Interviewer: The target is a CoA-binding domain-containing protein from Agaricomycotina, possibly just one domain of it: MQAAQQKTFLSAPKFAVIGASKDQSKWGTKVLQWYIERDLSVTPVHPKESELEGIAAVKDISEIPDLSNTSVSLITNPAITLNILKSLKEKDISPNALWLQPGVADQTVIDYLNESGLEEKAVFGGPCILVLGDGVRKSLL

The starting design is a nanobody, numbered sequentially rather than by an antibody scheme: QVQLQESGGGLVQAGGSLRLSCAVSGITFRRLAMYWYRQAPGKQRELVAIILTSGHTYYADSAKGRFTISRDNTKNTVYLQMDNLKPEDTAVYYCNAMNLDGEYWGQGTQVTVSS

How does it sit?

Designer: Structures and outcomes here are all computed from modelled interfaces, not measured. The binder's CDR1 and CDR2 meet the target's G125–C128 loop, with Y35 and T53 hydrogen-bonding to its backbone. Binder L47, I50, H56 and Y58 cover target V131, L132 and M1 between them. CDR3 reaches target W27 and the loops around I75 and P102.

Interviewer: The first step is Y59W, in CDR2, where the tyrosine has no steady target contact. What's the verdict?

Designer: Neutral. Predicted binding is about the same, so the starting design remains the template. The tryptophan finds no lasting contact either, probably explaining the indifference, although neighbouring Y58 loses touch with target M1 and L132.

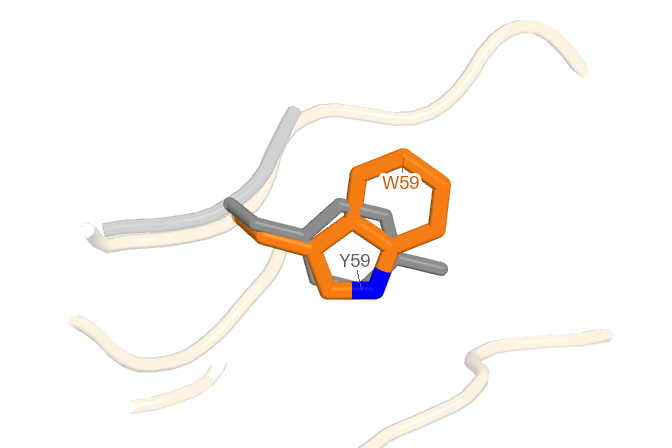
Y59W, with no target residue near enough to draw; close-ups show old side chains gray, new ones orange and target residues blue. In every panel, a dashed line is a polar contact in that particular model; only those that persist from model to model count as bonds in the text.

Interviewer: H56 in CDR2 rests against target M1. Claim: H56L binds better than the template. Agree or disagree?

Designer: Agree, it is predicted to bind better and becomes the template. Yet the leucine only grazes M1, so the contacts don't explain the gain.

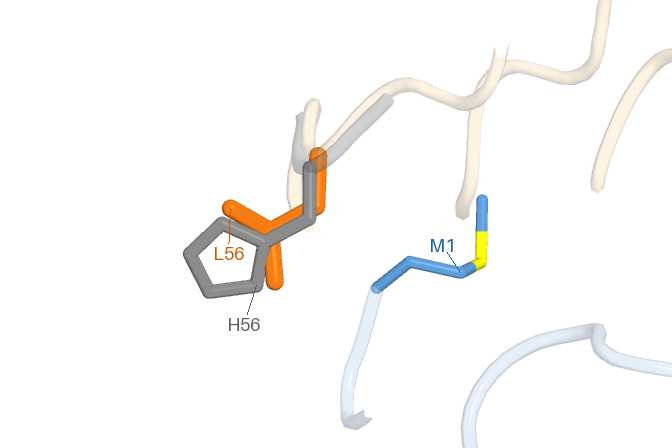
H56L beside target M1.

Interviewer: I50 in CDR2 now touches target M1 and L132. Should I50L go into affinity maturation?

Designer: No, it seems to undermine predicted binding. Leucine keeps L132 but loses M1. The two side chains are equal in size, so isoleucine's branch near the backbone probably fits better here.

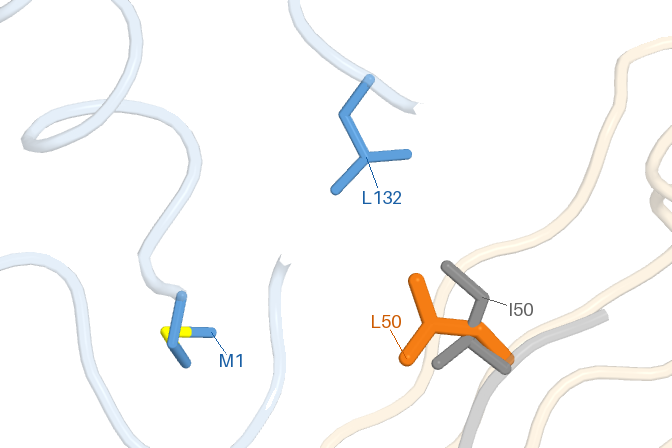
I50L with target M1 and L132.

Interviewer: Y35 in CDR1 hydrogen-bonds to the backbone of target G126 and C128 and lies against V131. Does Y35V loosen the hold?

Designer: Yes, the predicted hold is greatly reduced, and the binder has no reliable placement. Valine is short and lacks a hydroxyl, so it presumably cannot replace those bonds.

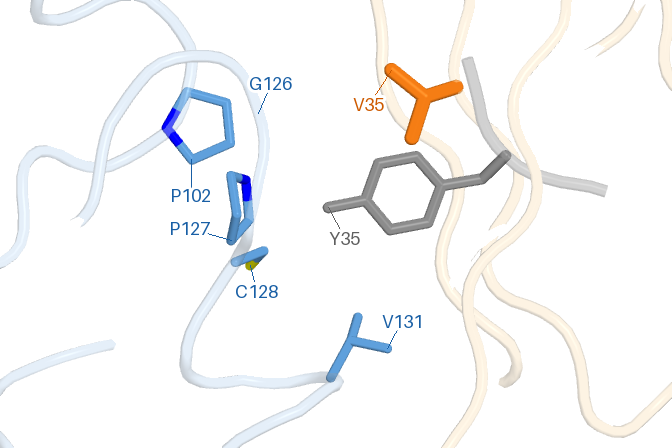
Y35V with target P102, G126, P127, C128 and V131.

Interviewer: In CDR3, L100 contacts target I75, N77 and G103, while the binder's E103 lies against target W27. Does L100F with E103G outperform the template?

Designer: No, it is predicted to underperform badly, with no trustworthy pose. The ring may crowd its site, or glycine may give up W27 and loosen the loop. The two effects can't be separated.

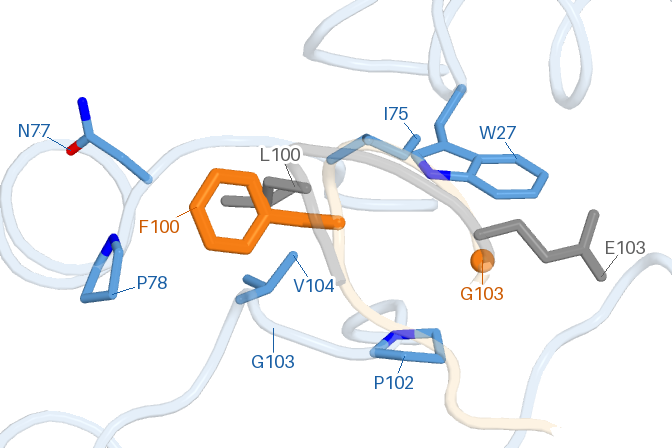
L100F and E103G laid onto the template's pose, with target W27, I75, N77, P78 and P102–V104.

Interviewer: L52 in CDR2 covers target M1, G125, G126 and P127. What's the verdict on L52N?

Designer: Unfavourable, with far weaker predicted binding and no settled position on the target. Asparagine is close to leucine in size but polar, which probably suits this glycine and proline surface poorly.

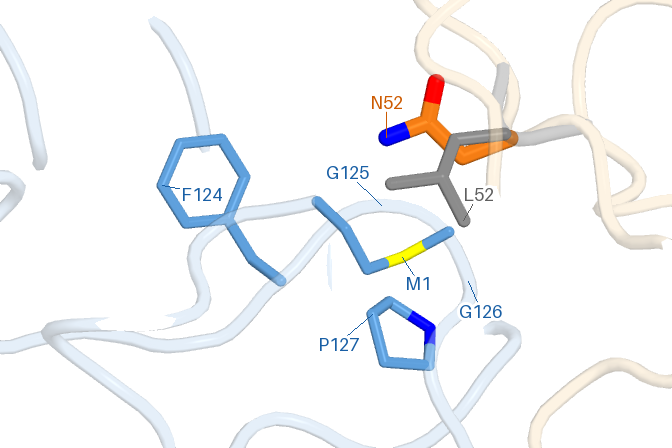
L52N laid onto the template's pose, with target M1 and F124–P127.

Interviewer: Claim: L52G, removing that same side chain from M1 and the loop, makes a better binder. Agree?

Designer: Disagree; the prediction is far worse. Glycine merely brushes target G125 and G126. Binder I50 picks up G126 and L56 picks up F124, but A33 loses G126, and Y35 loses V131 and its bond to C128. Nonpolar bulk at 52 seems to keep the neighbours seated.

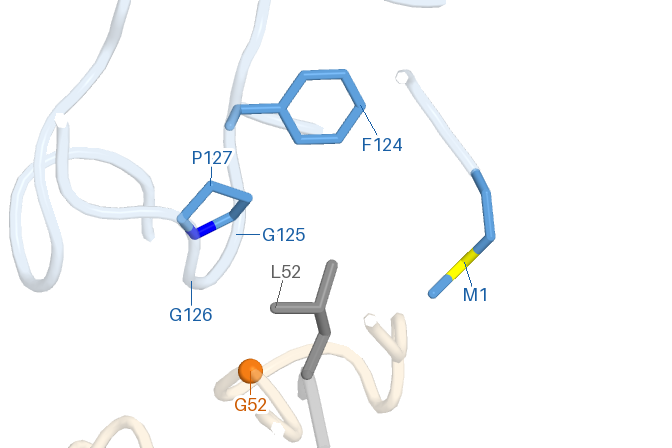
L52G with target M1 and F124–P127.

Interviewer: Back to I50, against target M1 and L132. Should I50T go into maturation?

Designer: No, predicted binding falls sharply and the pose becomes uncertain. Threonine keeps the branching but is smaller and polar. Taken with leucine's result, that suggests both shape and hydrophobic bulk matter.

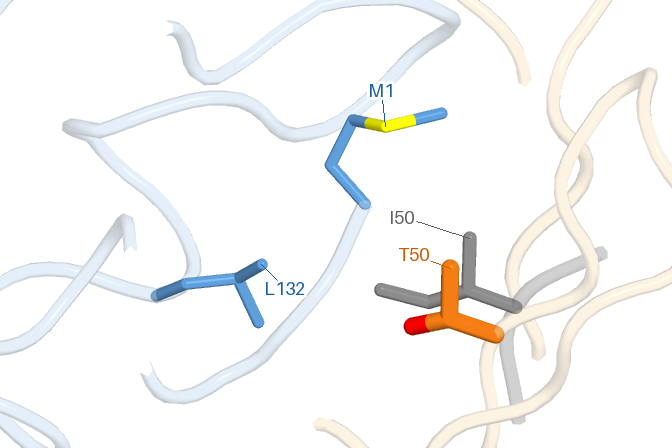
I50T with target M1 and L132.

Interviewer: In CDR2, L56 grazes target M1, and Y58 contacts M1 and L132. Does L56E with Y58H reduce the hold?

Designer: No, the modelled hold becomes firmer, and this pair enters the template. E56 lies against M1 and hydrogen-bonds to its backbone. H58 keeps only L132, and L52 loses M1. The new bond may help, but neither mutation can take the credit alone.

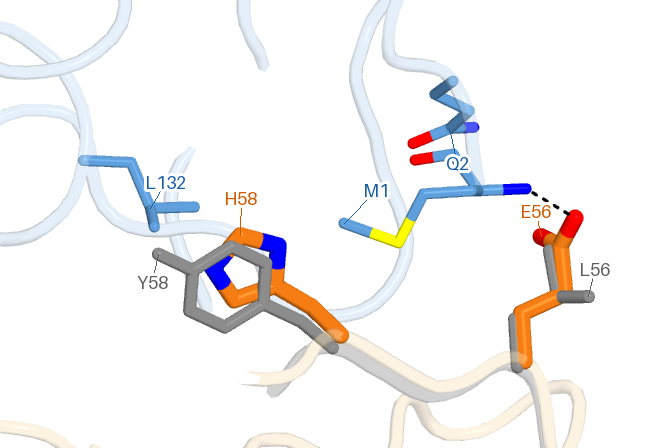
L56E and Y58H with target M1, Q2 and L132.

Interviewer: Y35 still bonds to target G126 and C128 and touches V131. Does Y35R outperform the template?

Designer: No, it falls far behind in the prediction, with no dependable pose. Arginine can donate hydrogen bonds, but a flexible, charged chain is probably a poor substitute for a rigid ring beside V131.

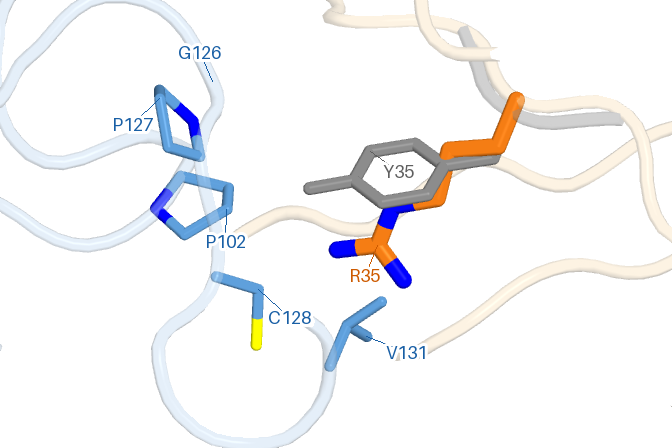
Y35R laid onto the template's pose, with target P102, G126–C128 and V131.

Interviewer: T57 in CDR2 makes no consistent target contact. What's the verdict on T57A?

Designer: Neutral. Expected binding hardly changes, and the template keeps threonine. Alanine skims target M1 and L52 regains it, but this side chain appears to contribute little.

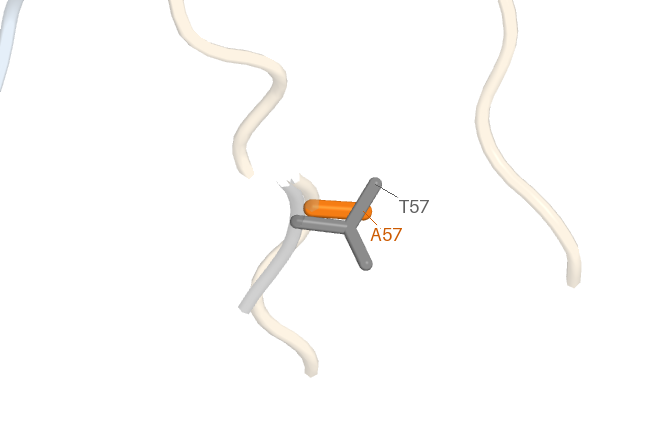
T57A, with no target residue near enough to draw.

Interviewer: A33 in CDR1 sits against target G126. Claim: A33H binds better. Agree?

Designer: Disagree; it is predicted to bind much worse, and no convincing pose emerges. A methyl group already reaches the target's backbone, so there is probably no room for a ring.

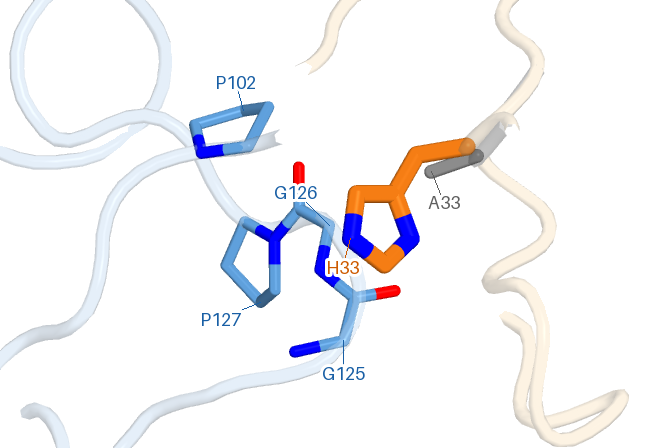
A33H laid onto the template's pose, with target P102 and G125–P127.

Interviewer: L52 currently contacts target G125, G126 and P127. Should L52I go into maturation?

Designer: Yes, it boosts predicted binding and joins the template. I52 keeps G126 and P127 and trades G125 for M1. Binder I50 also gains M1, and L100 gains target V104. Unlike asparagine or glycine, isoleucine preserves the nonpolar bulk, and its shape may seat the binder more snugly.

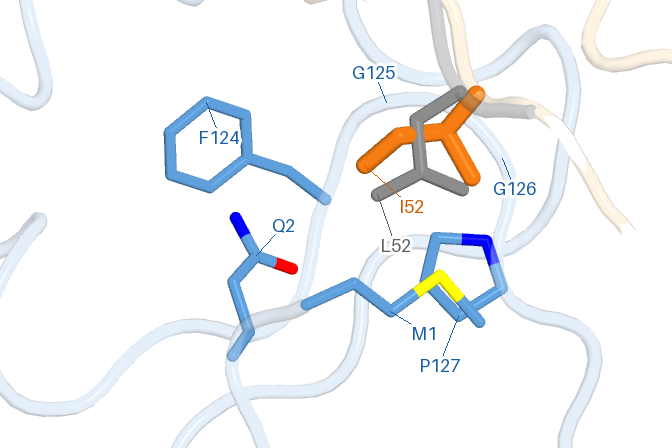
L52I with target M1, Q2 and F124–P127.

Interviewer: Does Y35H, replacing the tyrosine that meets target G126, C128 and V131, reduce the hold?

Designer: Yes, the computed hold is much weaker. Histidine keeps no stable target contact. Though aromatic and able to hydrogen-bond, it is probably too short. Alongside valine and arginine, it suggests that tyrosine's reach, ring and hydroxyl work together.

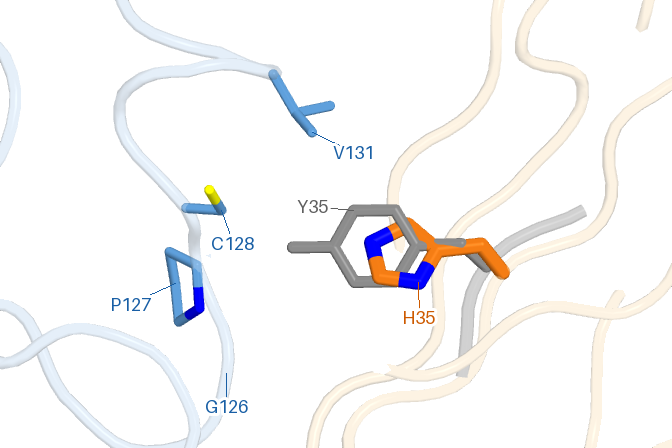
Y35H with target G126–C128 and V131.

Interviewer: L100 now contacts target I75, N77, G103 and V104. Does L100S outperform the template?

Designer: No, it is predicted to do far worse. Serine makes only glancing contact with target W27, P102 and G103. A small polar side chain probably leaves this partly hydrophobic site unfilled.

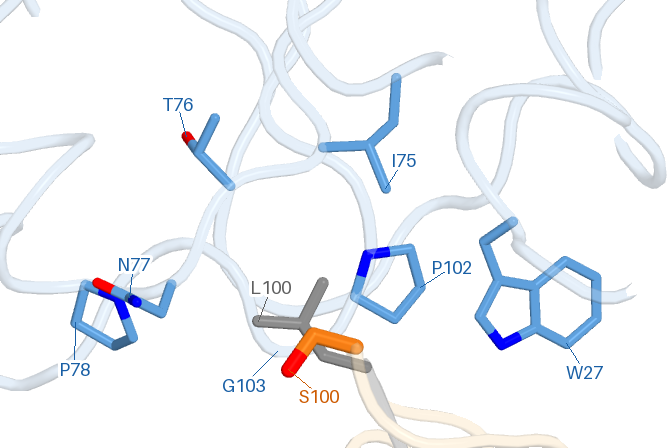
L100S with target W27, I75–P78, P102 and G103.

Interviewer: M98 in CDR3 touches target W27, P102 and C128, and L100 has the contacts just described. What's the verdict on M98I with L100Y?

Designer: Unfavourable, with much weaker predicted binding. I98 keeps methionine's partners. Y100 lies against target T76, N77, P78 and G103 and forms a backbone-to-backbone bond with P102, but loses I75 and V104. The binder's G102 also bonds through backbone to target W27, and I52 gains G125. Losing the hydrophobic partners may outweigh these additions, though either mutation could be responsible.

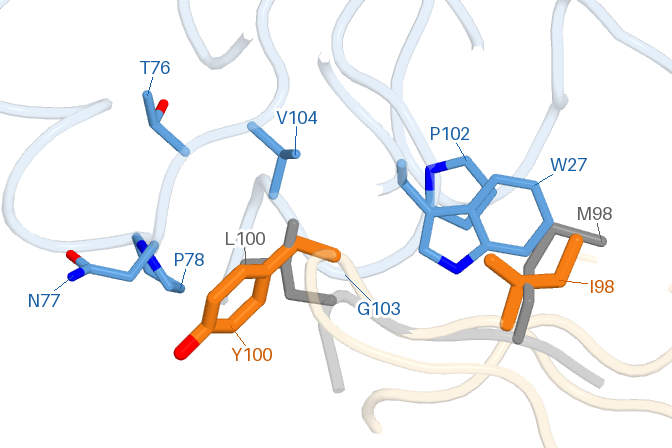
M98I and L100Y with target W27, T76–P78 and P102–V104.

Interviewer: Which design comes out best overall?

Designer: The template carrying L52I, H56E and Y58H: QVQLQESGGGLVQAGGSLRLSCAVSGITFRRLAMYWYRQAPGKQRELVAIIITSGETHYADSAKGRFTISRDNTKNTVYLQMDNLKPEDTAVYYCNAMNLDGEYWGQGTQVTVSS

It is predicted to bind far better than the start, with a confidently modelled interface. In that model H58 touches target M1 as well as L132, and E56 rests on M1 without the hydrogen bond seen earlier, so that bond is doubtful.

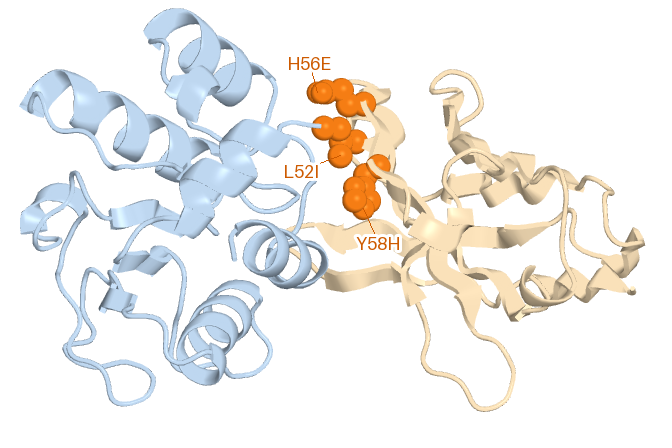
The final complex, target pale blue and binder pale orange, with side chains that differ from the start as orange spheres.

Interviewer: What does this target want from a binder?

Designer: The predictions favour a close fit around its G125–C128 loop: a small alanine at binder position 33, tyrosine at 35 for the backbone bonds, and isoleucine at 52. They favour isoleucine at 50 against target M1 and L132, and leucine at 100 by target I75 and V104. Glutamate at 56 and histidine at 58 are supported as a pair, while 57 and 59 tolerate the changes tried. Binder L47, T53, M98, N99 and E103 also contact the target, but none is varied alone.

The predictions argue against bulk at 33, replacing Y35, leucine at 50, and small or polar side chains at 50, 52 or 100. Aromatic rings at 100 look risky too, though that evidence comes only from paired mutations.